# Designing a minibinder for a KTSC domain-containing protein

The target, a KTSC domain-containing protein from an Acidobacteriota bacterium: MRLGTVTGSSLIKKVGFLGSQASQGTLRIEFYDTTLDFQKVPYQILRGLVTAKDKSAYYFKHIYGKFDYKEI

The starting minibinder, 83 residues long: QSPPRRLLRELRGRSEKSVASILHRFLQNMNGKAANGLTEEQVREHIKILRRVVEEAPENSPAARVLREVAESLEERLEDELA

Modelled complex:
């Protein structure tokens, strides 16, 4: 999985996605002190995270506590 | 110890960079490994805990600033689901 560096967040360093743009896939979020793989995440969630002005707010509004995840 | 006091203790002296890890551990402790995400009741409880911690934390502490923003984000999420 390839990770892209994001800007505009004190919490999130990089994001990556493995899956189809037409469905759902694995969303990898690299925070500064941990990395999580969120399972079965719709591609639109990735687009929203990448586009958001405040990525930390987006994360907690739309991702935190909504998807099963694995700590890497 | 109560949940707000446990979270405040975990955040004492911590930077903004540690907030996500601490909250994920806190979530796991409340729910085990949550397979289906937070319920509305759990979101309300998170908001209550976070607001309490923000009230008791040093003004302008880095972690407290992030927690305020998190609480606001969860409040918006809850409002969207109820509207």
């Amino acid at each position: 999985m390839r990770l892209g560096t994001v800007t505009g967040s004190s919490l999130i360093k990089k994001v990556g996605f493995l899956g189809s743009q037409a469905s759902q896939g694995t969303l990898r979020i690299e925070f500064y002190d941990t990395t999580l793989d969120f399972q079965k995440v719709p591609y639109q969630i990735l687009r929203g995270l990448v586009t958001a002005k405040d990525k930390s707010a987006y994360y907690f509004k739309h991702i935190y506590g909504k998807f099963d995840y694995k700590e890497i | 110890q109560s949940p707000p006091r446990r979270l405040l203790r975990e955040l004492r002296g911590r930077s903004e960079k540690s907030v996500a890890s601490i909250l994920h551990r806190f979530l796991q402790n409340m729910n085990g490994k949550a397979a289906n995400g937070l319920t509305e009741e759990q979101v309300r409880e998170h908001i209550k805990i976070l607001r309490r911690v923000v009230e008791e934390a040093p003004e302008n502490s880095p972690a407290a600033r992030v927690l305020r923003e998190v609480a606001e984000s969860l409040e918006e999420r809850l409002e969207d689901e109820l509207a």

The site centres on the target's aromatic F31, Y59, F60 and Y64, bordered by its positively charged K61 and K66. The binder meets it mainly through helices 2 and 4, with help from helix 3 and the loop preceding it. Every structure and binding outcome here is computed, not measured.

## Candidate 1

Q: Binder A20, in helix 2, rests against target F31, and loop residue A35 grazes target D68. Is the binder weaker or stronger with A20->D and A35->M?

A: Far weaker, by prediction, with no reliable bound arrangement. Burying aspartate against an aromatic ring may be costly, though neither change is tested alone. The starting design stays.

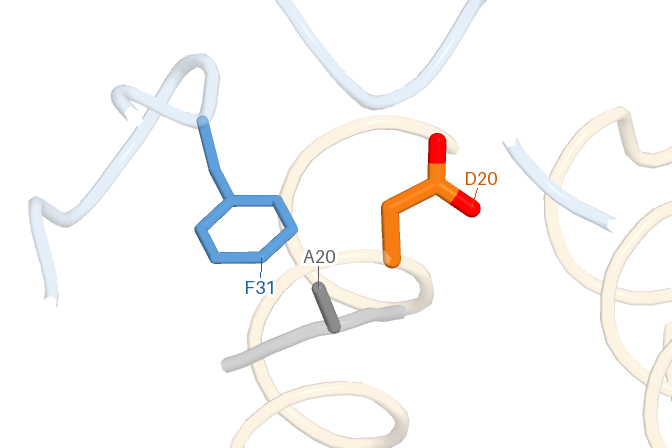
A20->D is overlaid on the earlier pose near target F31, with the old side chain gray, the new one orange and target residues blue. These views use one predicted model apiece and draw its polar contacts as dashes; the text counts only contacts that most of the models share.

## Candidate 2

Q: Binder Q28, in helix 2, lies against target Y69 and hydrogen-bonds to it. Is Q28->R a help, a hindrance or neither?

A: A predicted help, and it is kept. The binder shifts, and R28 forms a salt bridge with target E71, a likely source of the gain. Binder H24 picks up target L11 and F60, while binder K17, A20 and L23 lose some packing.

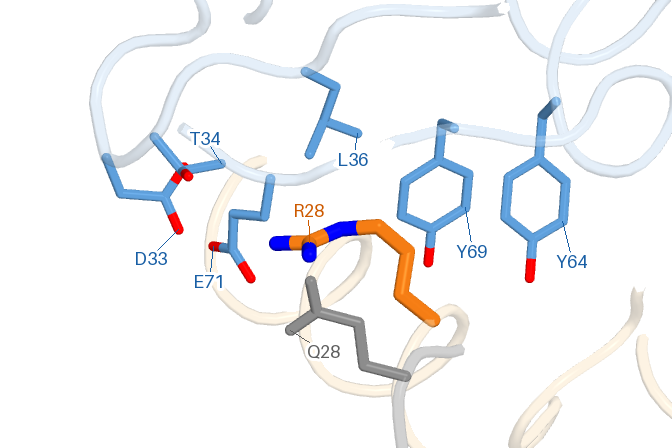
Q28->R is shown in the new pose with target D33, Y69 and E71.

## Candidate 3

Q: Binder S21 skims target L11, Y32 and D33; R28 pairs with target E71; and R77, in helix 4, hydrogen-bonds to the target backbone at F60, Y64 and G65. Do S21->P, R28->Q and R77->P enhance binding?

A: No, predicted binding is greatly diminished, and no convincing complex forms. The prolines probably disrupt both contact helices, while glutamine gives up the salt bridge.

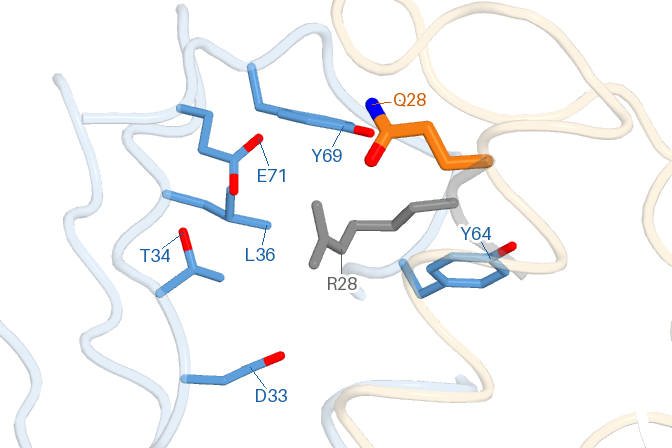
R28->Q is overlaid on the earlier pose near target D33, Y69 and E71.

## Candidate 4

Q: Binder R25, in helix 2, brushes target D33, and L74, in helix 4, leans on target F60. Would you expect R25->E and L74->I to help engagement?

A: No, they are expected to hinder it severely, leaving the binder's placement uncertain. Glutamate may repel target D33, and beta-branched isoleucine may fit poorly against target F60.

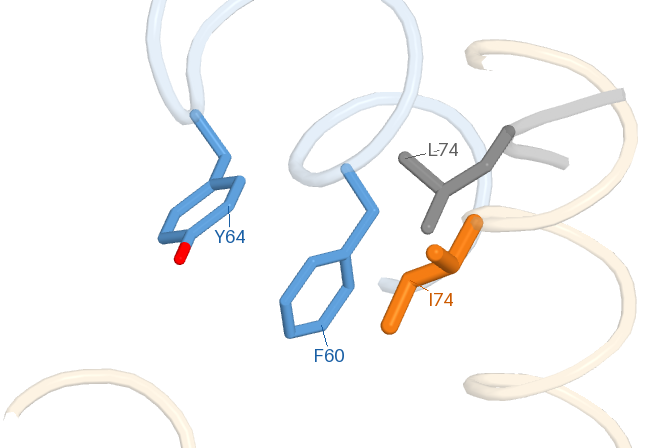
L74->I is shown with target F60 and Y64.

## Candidate 5

Q: Binder A20 touches target L11, the loop backbone at N36 hydrogen-bonds to target D68, and S73, in helix 4, meets target A57. Which binds more strongly, the best design so far or a candidate with A20->S, N36->G and S73->A?

A: The candidate is predicted stronger and carries forward. S20 adds a hydrogen bond to target S10, G36 and A73 preserve the earlier contacts, and binder R25 gains a salt bridge to target D33. The added polar contacts and alanine's preference for helices may all contribute.

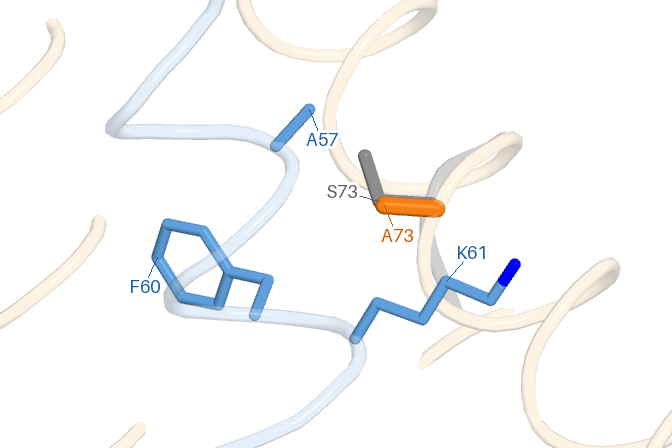
S73->A is shown with target A57, F60 and K61.

## Candidate 6

Q: Binder K17, in helix 2, lies against target Y32. Is binding weaker or stronger with K17->R?

A: Neither, in the prediction, so K17 stays. Arginine meets the same ring, suggesting that either long, positive side chain serves.

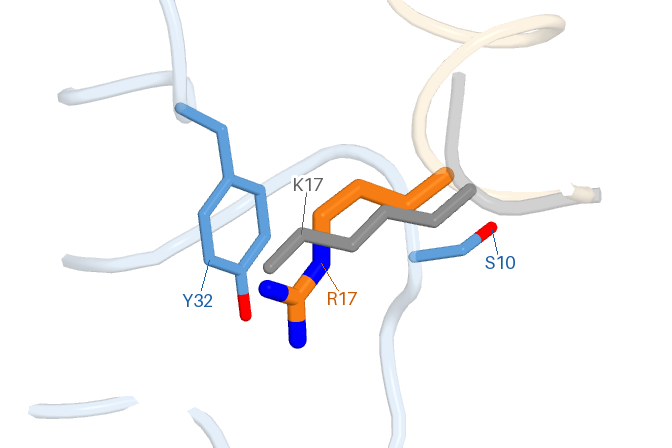
K17->R is shown with target S10 and Y32.

## Candidate 7

Q: In the binder's loop, A35 grazes target D68 and G37 skims target G65 and K66; binder K48, in helix 3, makes no lasting contact. What is your verdict on A35->R, G37->P and K48->R: help, hindrance or neither?

A: A help, as modelled, and all three are kept. R35 lies along target Y69, bonds with it backbone to backbone, and forms a salt bridge to target E71. P37 nestles against target K66 and F67. Binder N31 gains a hydrogen bond to target Y64, while binder S20 and L27 each lose one. A stiffer, better-fitting loop plausibly explains the gain.

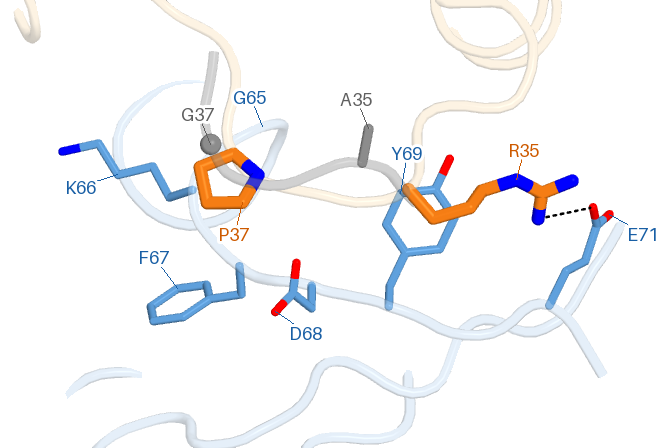
A35->R and G37->P are shown with target K66, F67, Y69 and E71.

## Candidate 8

Q: Binder P37 contacts target K66 and F67, L38 covers target Y64 and G65, and R77 bonds to the target backbone. Is binding enhanced by P37->E, L38->W and R77->Q?

A: No, computed binding falls sharply, with no dependable placement. Losing proline's rigidity while inserting bulky tryptophan may spoil the loop's fit.

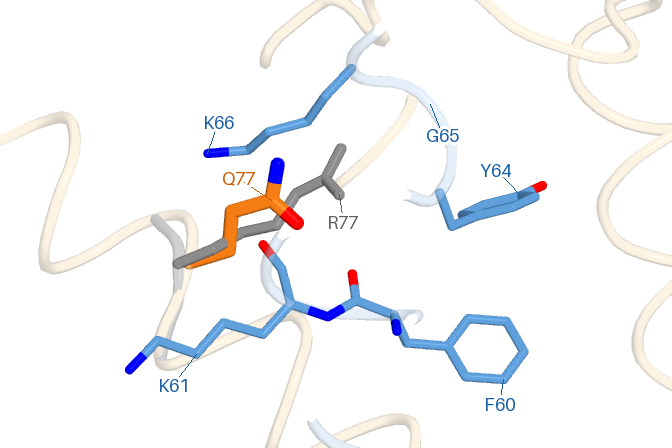
R77->Q is overlaid on the earlier pose near target F60, Y64 and K66.

## Candidate 9

Q: Binder R77 hydrogen-bonds to the backbone of target F60 and Y64 and lies against target K61 and K66. Should R77->S help engagement?

A: No, predicted engagement seems unaffected, and R77 stays. S77 touches target K61 and makes a backbone hydrogen bond with target K66. Arginine is thus replaceable, perhaps because repulsion from that nearby K66 offsets its bonds.

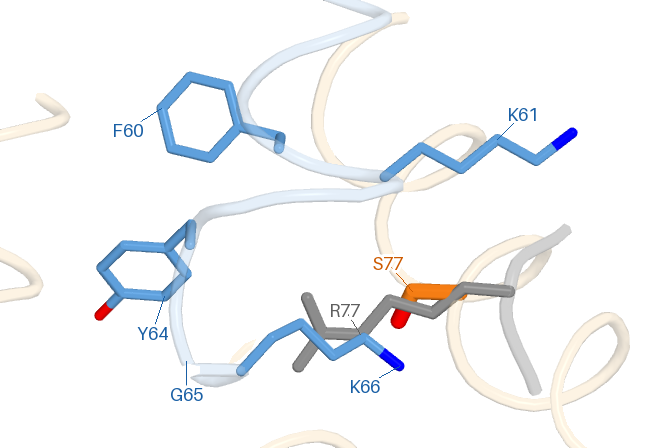
R77->S is shown with target F60, K61, Y64 and K66.

## Candidate 10

Q: Binder R35 engages target Y69 and E71, while R77 bonds to the target backbone. How does a candidate with R35->H and R77->L rank against the best design so far?

A: The best design so far is predicted to bind far more strongly. H35 merely brushes target D68, and L77 retains only packing against target K61. Since serine is tolerated at binder position 77, the lost loop contacts are a reasonable suspect, though leucine may carry its own cost.

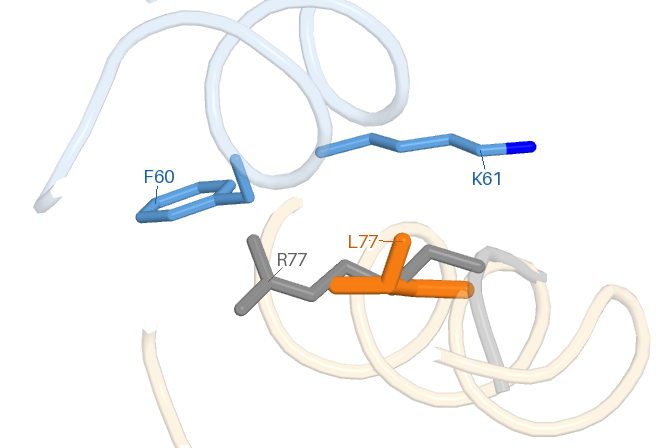
R77->L is shown in the new pose with target F60 and K61.

## Candidate 11

Q: Binder K17 now just reaches target S10, and R77 bonds to the backbone of target F60 and Y64. Weaker or stronger: the binder with K17->H and R77->K?

A: Much weaker, by prediction. H17 meets target Y32, while K77 loses the backbone bonds and remains near target K66. Keeping the repulsion without compensating bonds may hurt, but histidine's share is unknown.

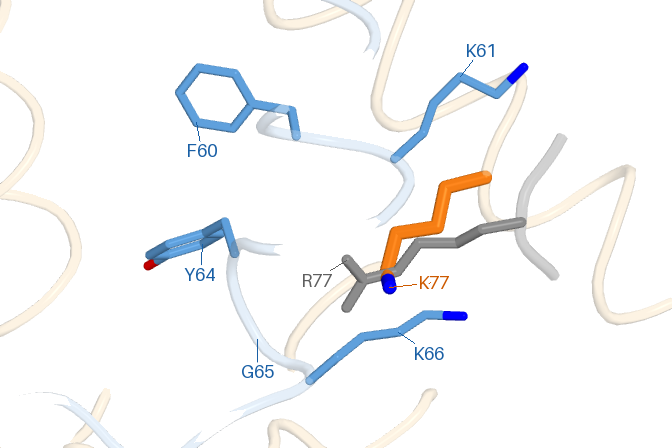
R77->K is shown with target F60, K61, Y64 and K66.

## Candidate 12

Q: In binder helix 2, R25 pairs with target D33 and L27 rests on target Y64; loop residue A34 grazes target Y69. Are R25->K, L27->F and A34->V a help, a hindrance or neither?

A: A major predicted hindrance. K25 and V34 hold no stable contact, and F27 scarcely reaches target Y64. The binder shifts, and its H24 loses target L11 and F60. The larger ring may fit badly where leucine sat, and the lost salt bridge may add to the cost.

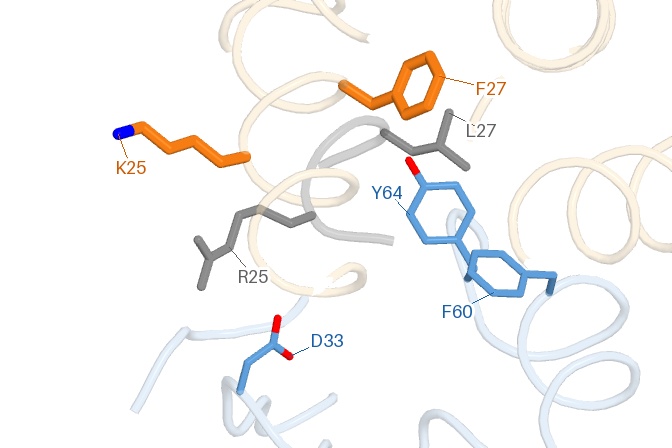
L27->F and R25->K are shown with target D33, F60 and Y64.

## Candidate 13

Q: Binder S20 touches target L11, A73 touches target A57, and H24, in helix 2, sits among target L11, F31, Y59, F60 and Y64. Do S20->F, H24->N and A73->Y enhance binding?

A: No, modelled binding is greatly diminished. N24 keeps histidine's hydrogen bond to target Y59 but loses the aromatic packing. F20 and Y73 both reach target F60, and binder D80 loses its salt bridge to target K61. New rings nearby apparently cannot make up for these losses.

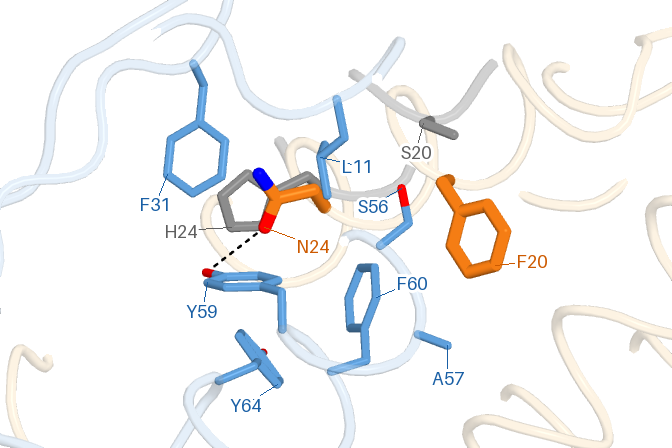
H24->N and S20->F are shown with target L11, F31, Y59, F60 and Y64.

## Candidate 14

Q: Binder K17 makes only glancing contact with target S10. Would you expect K17->R to help in the current design?

A: No, computed engagement is about the same, and K17 stays. Arginine also just skims target S10, consistent with a peripheral position.

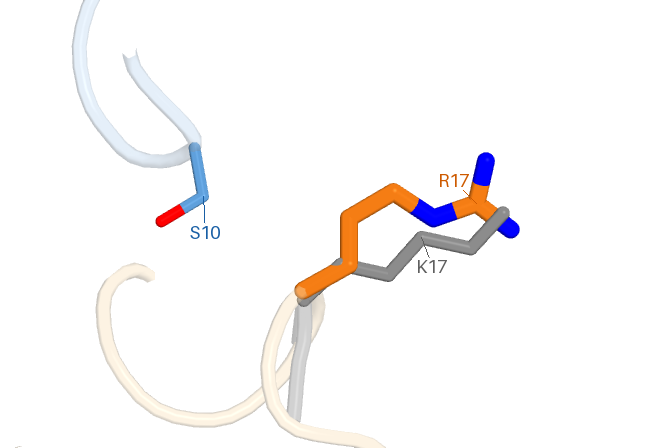
K17->R is shown with target S10.

## Candidate 15

Q: Binder L27 contacts target Y64, G36 brushes target G65, F67 and D68, and R77 bonds to the target backbone. Which binds more strongly, a candidate with L27->N, G36->K and R77->Y or the best design so far?

A: The best design so far, by a wide predicted margin; the candidate finds no trustworthy pose. Asparagine may weaken hydrophobic packing, and replacing glycine may strain the loop, but the effects cannot be separated.

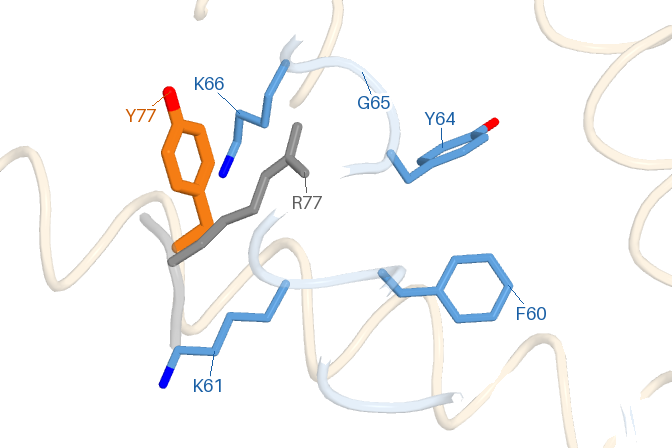
R77->Y is shown with target F60, K61, Y64 and K66.

## Candidate 16

Q: Binder S21 skims target S10, L11 and Y32; H46, in helix 3, touches and hydrogen-bonds to target Y64; and A73 meets target A57. Is binding weaker or stronger with S21->A, H46->I and A73->Q?

A: Weaker, as modelled. A21 grazes target D33, and Q73 contacts target A57 and K61. I46 still touches target Y64, but that tyrosine loses its hydrogen bonds to binder positions 46 and 31, which may explain the decline.

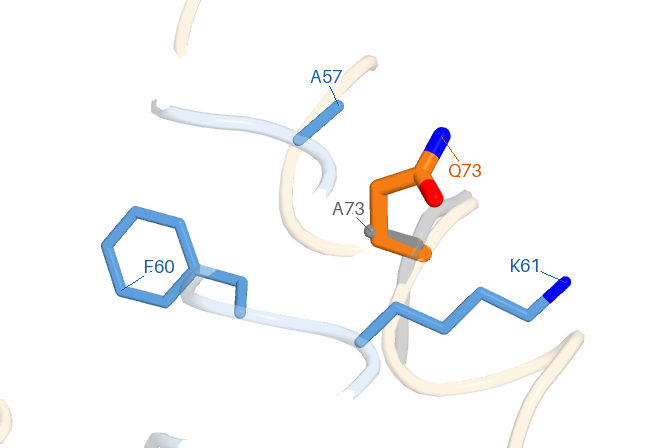
A73->Q is shown with target A57, F60 and K61.

## Candidate 17

Q: Binder L27, A73 and L74 sit against target Y64, A57 and F60, respectively. What is your verdict on L27->E, A73->H and L74->A: help, hindrance or neither?

A: A large predicted hindrance, with no credible complex. Adding charge, crowding a small position and shortening a leucine probably combine to undermine the hydrophobic contact.

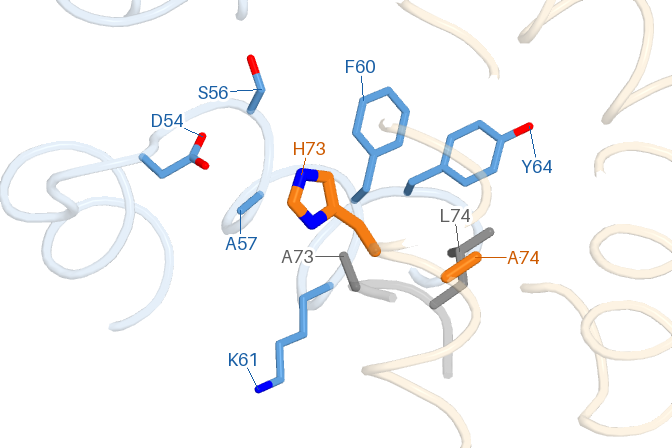
A73->H and L74->A are shown with target A57, F60 and Y64.

## Candidate 18

Q: Binder S21, in helix 2, lightly touches target S10, L11 and Y32, and loop residue A34 grazes target Y69. Is binding enhanced by S21->T and A34->Q?

A: Yes, predicted binding is enhanced, and both are kept. T21 settles against target D33, Q34 still only grazes target Y69, and binder R77's charge no longer sits close to that of target K66. Threonine's extra methyl group may improve the fit, though neither change is tested alone.

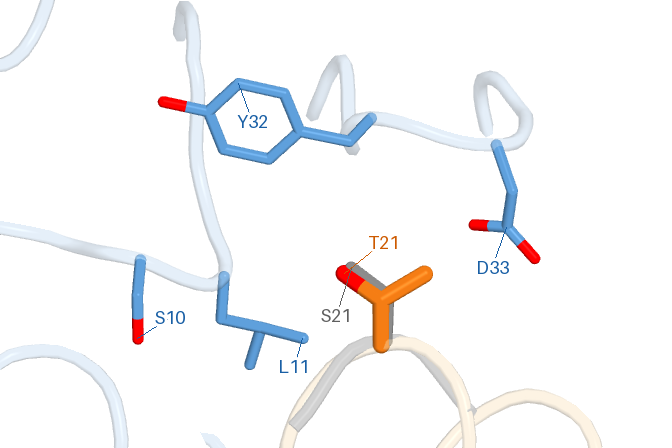
S21->T is shown with target S10, L11, Y32 and D33.

## Candidate 19

Q: Binder S15, in a loop, has no lasting target contact. How does S15->D rank against the best design so far?

A: They look equivalent in the prediction, so S15 stays. Aspartate finds no steady partner either, which probably explains the tie.

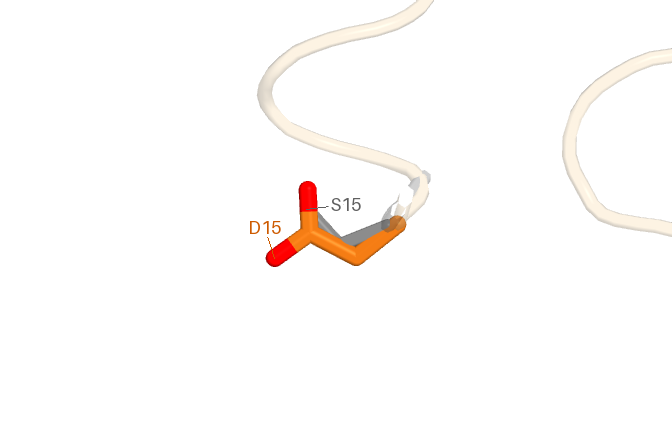
S15->D is shown with no target residue near enough to draw.

## What this target wants from a binder

The best design overall is candidate 18, predicted to bind far better than the start. It carries A20->S, S21->T, Q28->R, A34->Q, A35->R, N36->G, G37->P, K48->R and S73->A.

Its sequence: QSPPRRLLRELRGRSEKSVSTILHRFLRNMNGKQRGPLTEEQVREHIRILRRVVEEAPENSPAARVLREVAEALEERLEDELA

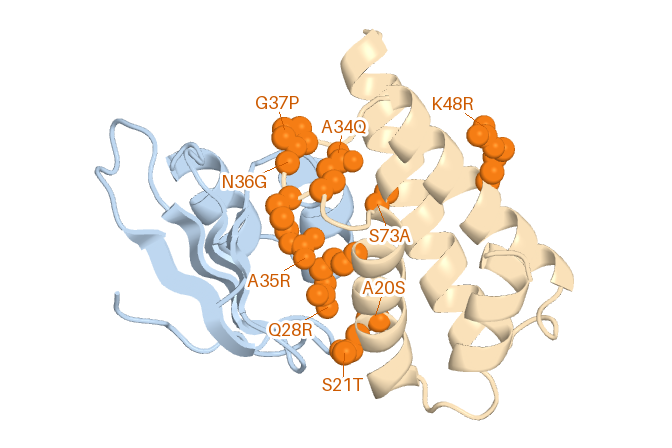
The final complex shows the target in pale blue and the binder in pale orange, with side chains that differ from the start as orange spheres.

The predictions favor a close fit around the target's aromatic patch. Binder H24 supplies both ring packing and a hydrogen bond to target Y59. Aliphatic binder residues cover the rings, with L27 and L38 on target Y64 and V70 and L74 on target F60, while polar N31 and H46 hydrogen-bond to target Y64. Small side chains suit binder positions 20, 21 and 73.

Around that patch, the predictions favor complementary charge: binder R28 for target D33 and E71, binder E76 and D80 for target K61, and binder E81 for target K66. In the binder's loop, R35 and L38 pair with the target backbone, and P37 fits against target K66 and F67. Binder position 77 accepts arginine or serine.

The predictions disfavor candidates that put prolines in the contact helices, acids at binder positions 20, 25 or 27, bulky rings at 20, 27, 38 or 73, or replacements for H24 or H46. These warnings come from changes made in groups, so each remains an inference.